# Fitting a nanobody to elongation factor 1-beta

A surface that mixes hydrophobic side chains, acidic groups and exposed backbone poses a problem for any binder: covering the nonpolar parts releases water favorably, but burying polar groups is costly unless they find new partners. The site considered here, on elongation factor 1-beta from the TACK group of archaea, spreads such a mixture across strands and loops.

Target sequence: MGAILVVYKVFPEDIVEDFEPLKAKIKAILPQASAIEGWGTEDVAFGLKALLVQIRFPEDKMGVVEEFEQALAKIQGVSQAEAFNIRRTSRD

Starting nanobody: EVQLVESGGGLVQPGRSLTLSCAASGFTVSSLITGWYRQAPGKQRELVAAIGKRGTKYADSVKGRFTISRDNAKNSIYLQMNSLRPEDTALYYCAAFNLRRMEPYWGQGTQVTVSS

The predicted pose of the binder on its target:
């Protein structure tokens, strides 16, 4: 019943004015039983922005977080990605 | 060692044009995000324009008037400034950003003064 909540900071390789294509690529690699809970952006420098995405993963599926992280790092146009905040939740 | 040397600043009348140049050494201009910032007296330094591999960004206040470009053979970046206004008066800095190191590099600046 628990979940793993992770916020990822995704650094593009270049200046990006429209994040909708990158968001679509992230949606396409989302594992089963996982959900995107929100998006954001953060200014990095020099017109570069990072894309923030919060993802809910099922706690009871082994390797789903690692599988997603490996796929995320391989998306064309992503320079690097890092987990910014990792939390566990439980049902009351 | 990364170096950025600006040139082309000066005093111009409102409505005129000016081209700023920035010669880079210690890196290839196409390998980093590069661009121009400006700082007027008593104000914060602000982004004017930036150029990456394929993308560009402009401050809203300069869109349609300023154009950033890059010459890989001369390892240089440029800022074409058209329809200059007194509000464009500032010290203009060439800048570069190394994403892998998360490190900015700055030139020493060139003064642009737009006055009657």

All structures and binding outcomes described here come from computation, with no experimental measurement. Residues are numbered sequentially along each chain, without an antibody numbering scheme. Every change is in the nanobody, and each variant is compared with the parent sequence, the best design up to that point.

At the outset, nanobody residues Y37, A95, F97, P104 and W106 gather around target F46. The backbone of CDR2 residues 53 to 55 hydrogen-bonds to target D14, while the nanobody's I33 and L99 meet target L48.

## L99I

Replacing leucine with isoleucine at CDR3 position 99 raises predicted affinity. Leucine rests against target L48. Isoleucine keeps that contact, reaches target E13 and forms a backbone hydrogen bond to target Q80. Around target F46, the nanobody's I33 and A50 gain contact as P104 loses it. Isoleucine branches nearer the backbone, which may favor an extended conformation suited to the new bond. L99I is carried forward.

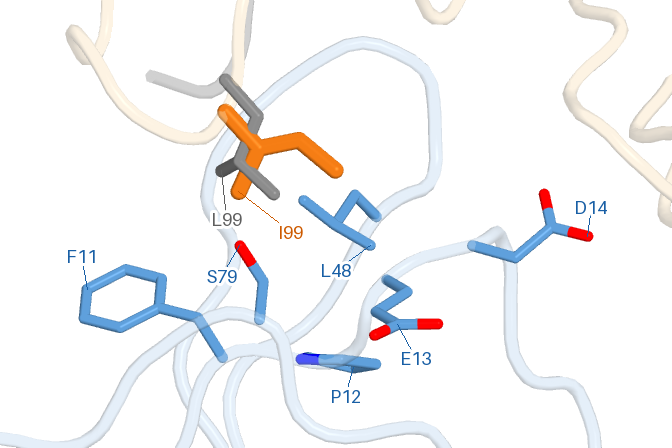
L99I is shown near target F11, P12, E13, D14, L48 and S79, with the old side chain gray, the new one orange and target residues blue. Only one of the repeated predictions is pictured each time, with dashes for its possible hydrogen bonds; a bond that most other predictions lack is treated as absent in the text.

## K57W and F97L

The variant with K57W in CDR2 and F97L in CDR3 ranks worse. Tryptophan lies against target G47 just as lysine does. At 97, however, phenylalanine spans target V44, A45 and F46, whereas leucine reaches only F46, and the bond from I99 to target Q80 also disappears. Reduced coverage is a plausible cause, though the two changes are not separated. Neither is kept.

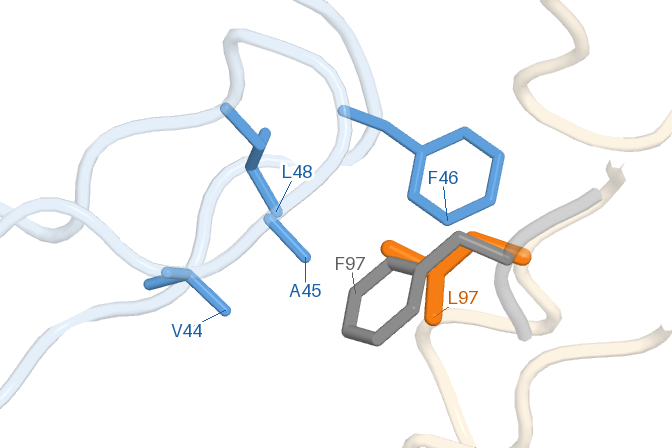
F97L is shown with target V44, A45, F46 and L48.

## K57Y and P104A

Computed binding goes up when K57Y is paired with P104A in CDR3. Tyrosine takes over lysine's contact with target G47, and alanine grazes target F46 where proline has no steady contact. A flat ring may suit the exposed backbone of a glycine, and removing proline may let CDR3 settle differently. The credit cannot be divided, and both changes enter the parent sequence.

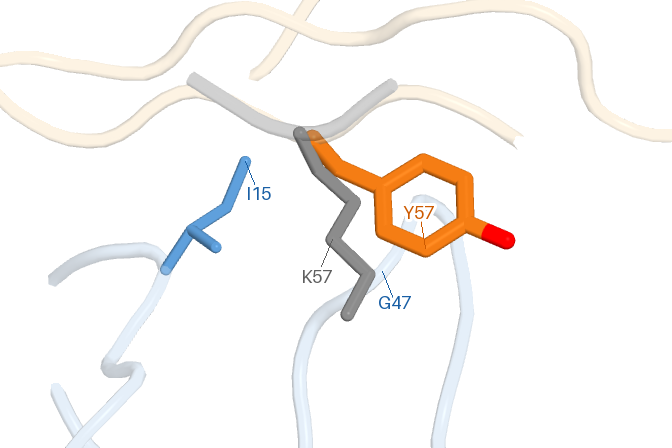
K57Y appears beside target I15 and G47.

## E103Q

E103Q leaves predicted affinity about where it was. Neither glutamate nor glutamine at this CDR3 position holds a contact with the target, so removing the negative charge appears to matter little, even opposite a site with acidic residues. The parent sequence retains E103.

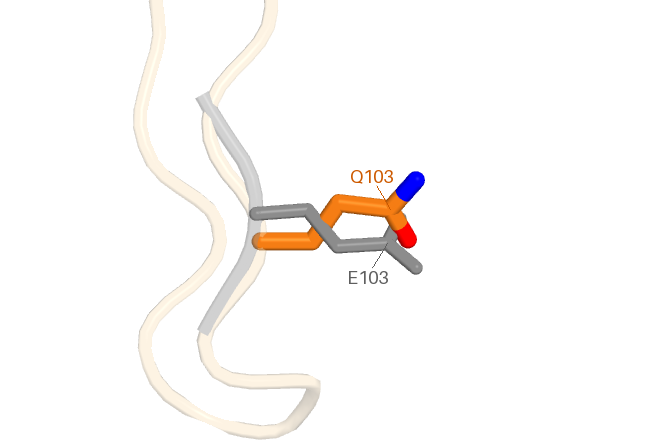
E103Q is shown with no target residue near enough to draw.

## I33P and G55A

Together, I33P in CDR1 and G55A in CDR2 make a far poorer predicted binder. Isoleucine bridges target I15, F46 and L48, while proline only brushes the latter two. Alanine at 55 meets target I15 but lacks glycine's backbone hydrogen bond to target D14. Nonpolar and polar contacts thus suffer at once, and either loss could be responsible. A hydrogen bond gained between framework Y37 and the backbone of target F46 does not compensate, and the variant is dropped.

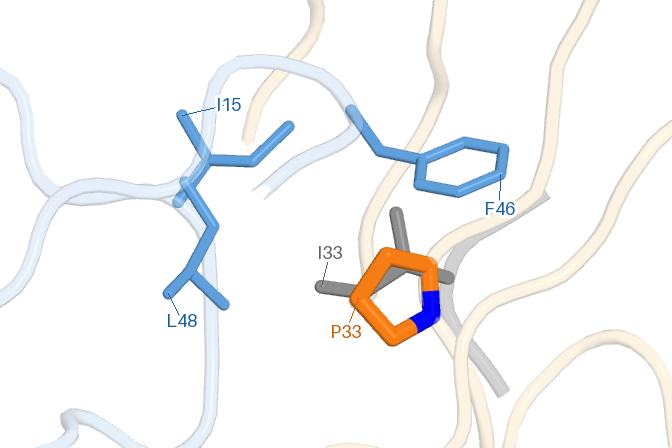
I33P is drawn with target I15, F46 and L48.

## F97I

With F97I alone, computed binding falls sharply. Isoleucine retains target F46 but gives up V44 and A45, and the nanobody's M102 also loses V44. Gains elsewhere, I33 against target D14 and the Y37 bond to target F46, do not rescue the variant. Since both side chains are hydrophobic, this isolated change suggests that the reach and flat shape of the phenyl ring matter. F97 stays.

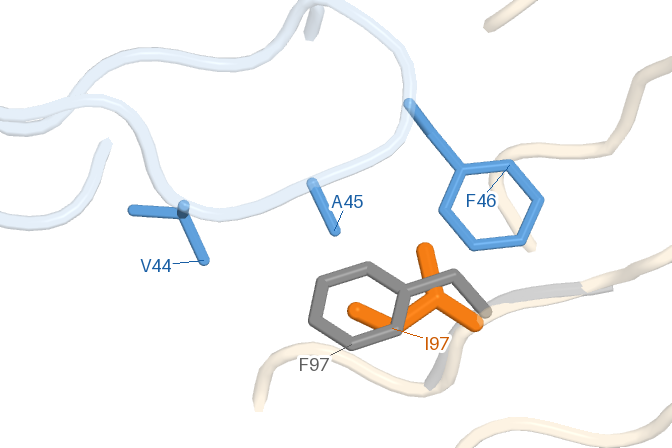
F97I is shown against target V44, A45 and F46.

## A96T and I99T

Two threonines in CDR3, A96T and I99T, lower predicted affinity. Position 96 only skims target F46 with either residue. In the parent sequence, I99 now lies against target F11 and L48 and bonds to Q80 through its backbone; threonine keeps just faint contact with L48 and Q80. Threonine is branched like isoleucine but smaller and polar, so branching alone may be insufficient, although A96T could also contribute. Both changes are set aside.

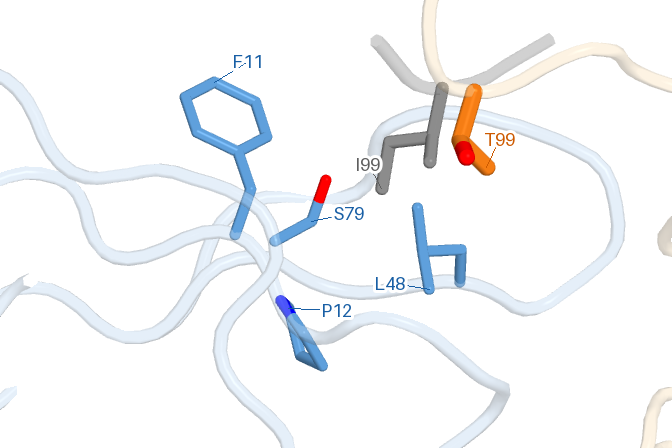
I99T appears among target F11, P12, L48 and S79.

## K53R and F97Q

The combination of K53R and F97Q is far less likely to bind, by the model. In the parent sequence, the K53 backbone bonds to target D14 and F97 covers target V44 to F46. The variant cannot be placed reliably on the target, so its contacts are unknown. Exchanging the phenyl ring for a polar amide is the likelier cause, given the result for F97I. The parent sequence stands.

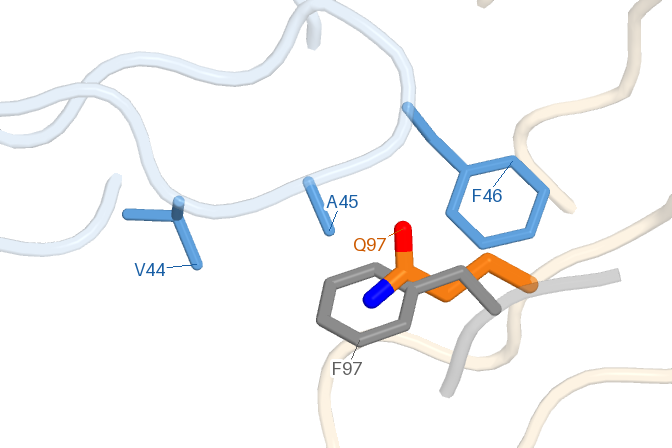
F97Q is drawn alongside target V44, A45 and F46.

## T56Y

T56Y, in CDR2, gives a better predicted binder. Threonine lightly touches target I15 and E17, and tyrosine lightly touches only I15, so the direct contacts do not explain the gain. The hydrogen bond from nanobody Y37 to the backbone of target F46 returns, but it also appears in two much poorer variants and is no guarantee of improvement. T56Y joins the parent sequence.

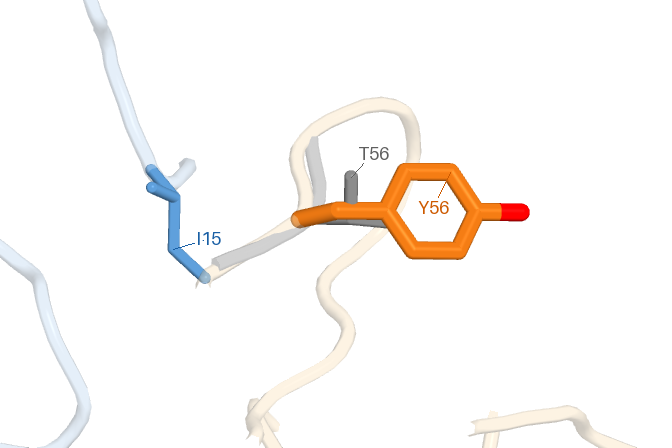
T56Y is shown next to target I15.

## T34M and Y57K

Computed binding goes down with T34M in CDR1 and the reversion Y57K. The contacts look much the same: position 34 remains marginal to target F46, and position 57 still lies on target G47. The result agrees with the idea that tyrosine suits that glycine better than lysine does, but the larger methionine might instead disturb the nanobody's own packing. T34 and Y57 remain.

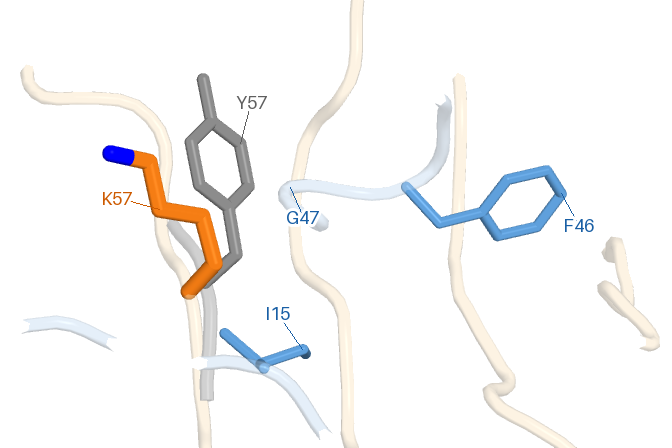
Y57K appears with target I15, F46 and G47.

## G52W and F97W

A variant carrying G52W and F97W ranks far worse. In the parent sequence, G52 of CDR2 sits at the edge of target D14 and I15, and F97 lies across target V44 to F46. With two tryptophans, the model finds no dependable arrangement of the complex. Crowding is a reasonable inference, especially where glycine had no side chain to accommodate, but it cannot be assigned to either position. Both changes are discarded.

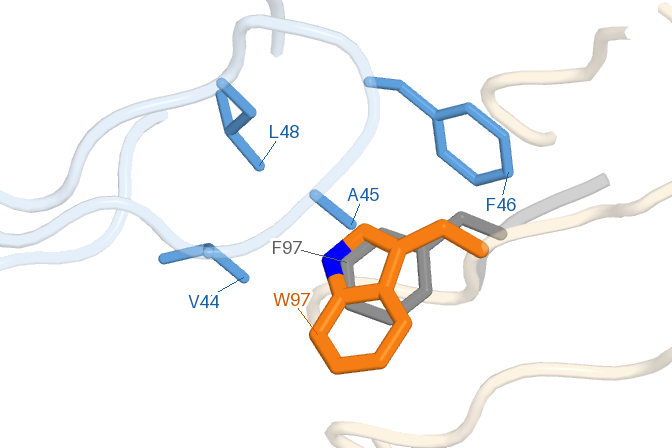
F97W is shown with target V44, A45, F46 and L48.

## L32M

Computed binding is essentially unchanged by L32M. This CDR1 position makes no lasting target contact with either side chain. Elsewhere, nanobody I99 trades target F11 and S79 for E13, which suggests that it has several roughly equivalent ways to sit. L32 is retained.

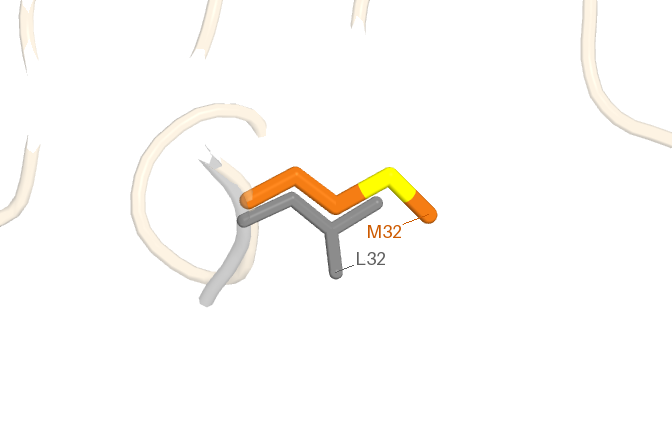
L32M is drawn without target residues, since none lies close enough.

## N98E and M102L

Predicted affinity is higher with the CDR3 changes N98E and M102L. Position 98 has no steady target contact before or after. Methionine at 102 touches target F11 and V44, whereas leucine keeps only F11. Meanwhile, nanobody A104 closes against target F46, and I99 shifts from target F11 and S79 to E13. The loop may be better seated overall, though the same I99 shift accompanies the neutral L32M. Neither change is tested alone, and both are carried forward.

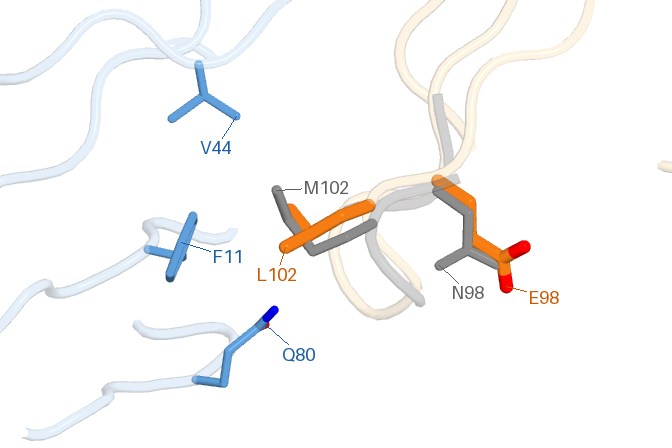
M102L and N98E are shown with target F11, V44 and Q80.

## I99N

The single change I99N makes the nanobody a much poorer predicted binder. Asparagine preserves the backbone hydrogen bond to target Q80 and adds a bond to the backbone of target P12. However, isoleucine's packing against target E13 and L48 is lost, as is that of A104 against target F46. An amide must shed water to form such a bond, so the net return is probably too small to replace nonpolar burial. I99 stays.

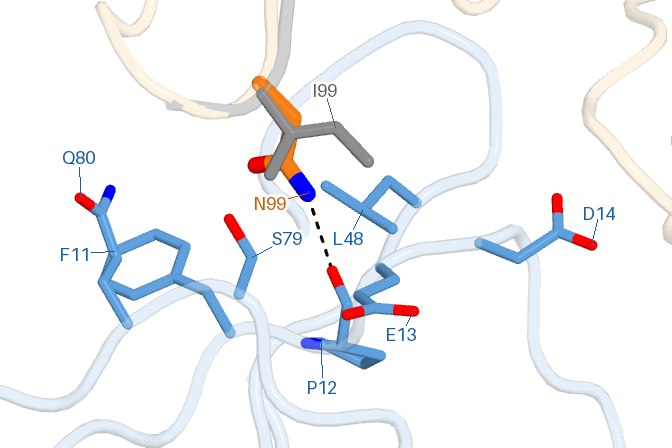
I99N appears amid target F11, P12, E13, D14, L48, S79 and Q80.

## K53R and G55S

Pairing K53R with G55S lowers computed binding. Arginine keeps the backbone bond to target D14 and adds a salt bridge to target E13. Serine makes its own hydrogen bond to D14 in place of glycine's backbone bond and touches target I15, while nanobody A104 loses its packing on target F46. These contacts do not readily explain the decline. An exposed salt bridge may be worth little, and the turn may prefer glycine's conformational freedom. Neither change is adopted.

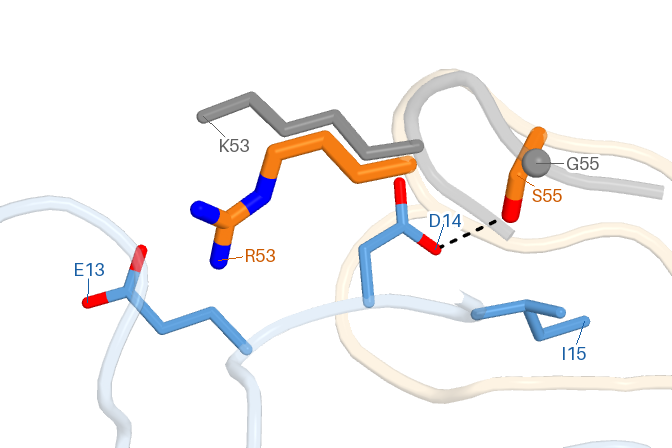
G55S and K53R are drawn beside target E13, D14 and I15.

## R54Y and A96V

With R54Y and A96V, the nanobody is less likely to bind, by the model. The backbone at 54 still bonds to target D14, and position 96 still only grazes target F46, so the contacts offer no explanation. Losing a positive charge near an acidic loop is one possibility, and added bulk at the base of CDR3 is another. The parent sequence is unchanged.

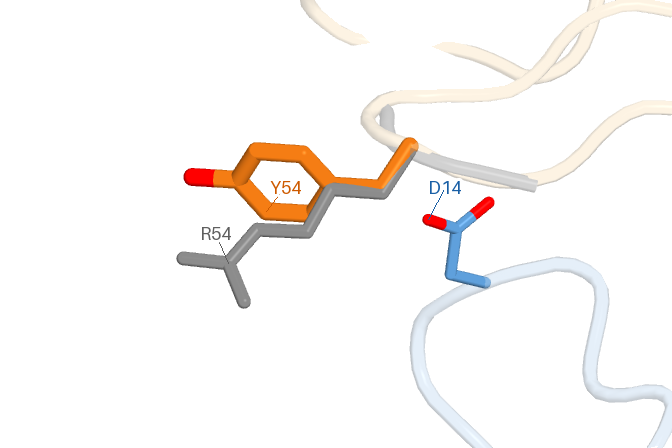
R54Y is shown with target D14.

## F97W and I99S

Predicted affinity drops steeply for F97W combined with I99S. Tryptophan covers target V44, A45 and F46, as phenylalanine does. Serine gives up isoleucine's packing and backbone bond, leaving only glancing contacts with target P12, E13, L48, S79 and Q80. Nanobody R100 loses its hydrogen bond to the backbone of target S79 and A104 loses target F46, although I33 gains target D14. The pattern points toward I99S, in line with I99N, without clearing tryptophan. Neither change is kept.

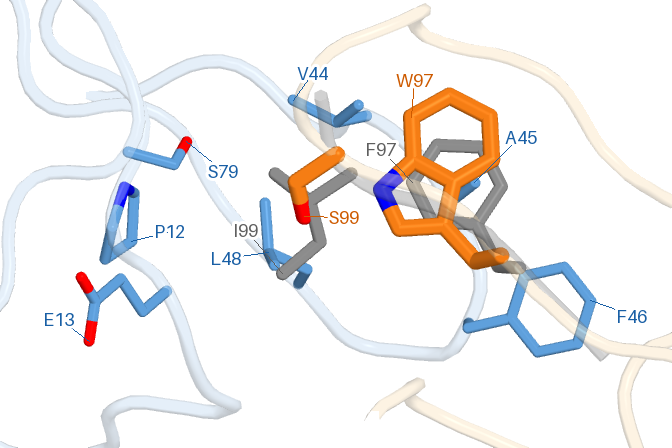
I99S and F97W appear with target P12, E13, V44, A45, F46, L48 and S79.

## The design with T56Y, K57Y, N98E, I99 and its other retained changes

The best design overall carries T56Y, K57Y, N98E, L99I, M102L and P104A. It ranks far better than the starting nanobody, and its interface is predicted with moderate confidence.

Final sequence: EVQLVESGGGLVQPGRSLTLSCAASGFTVSSLITGWYRQAPGKQRELVAAIGKRGYYYADSVKGRFTISRDNAKNSIYLQMNSLRPEDTALYYCAAFEIRRLEAYWGQGTQVTVSS

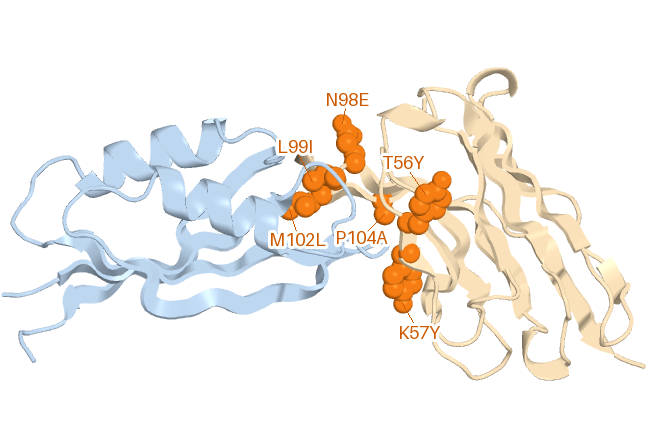
The whole final complex shows the target in pale blue and the nanobody in pale orange, with side chains that differ from the start as orange spheres.

## What this target wants from a binder

The predictions favor a hydrophobic enclosure for target F46, built here from nanobody I33, Y37, L47, A50, A95, F97 and A104. The clearest preferences lie in CDR3. Position 97 does best with phenylalanine, which also covers target V44 and A45, and every variant that replaces it ranks lower. Position 99 does best with isoleucine, which lies against target L48 while its backbone bonds to target Q80.

Around this core, the favored polar contacts involve backbone on one side: nanobody residues 53 to 55 with target D14, Y37 with target F46, and R100 with target S79. Tyrosine is favored at 56, for unclear reasons. The support for the nanobody's Y57, E98, L102 and A104, and for keeping I33, G52, K53, R54 and G55, comes from paired changes and is less certain.

The predictions argue against aliphatic or polar replacements at 97, against small or polar side chains at 99 and, more tentatively, against enlarging the glycines at 52 and 55. Added hydrogen bonds and salt bridges bring no net predicted gain in the variants that give up nonpolar packing along the way.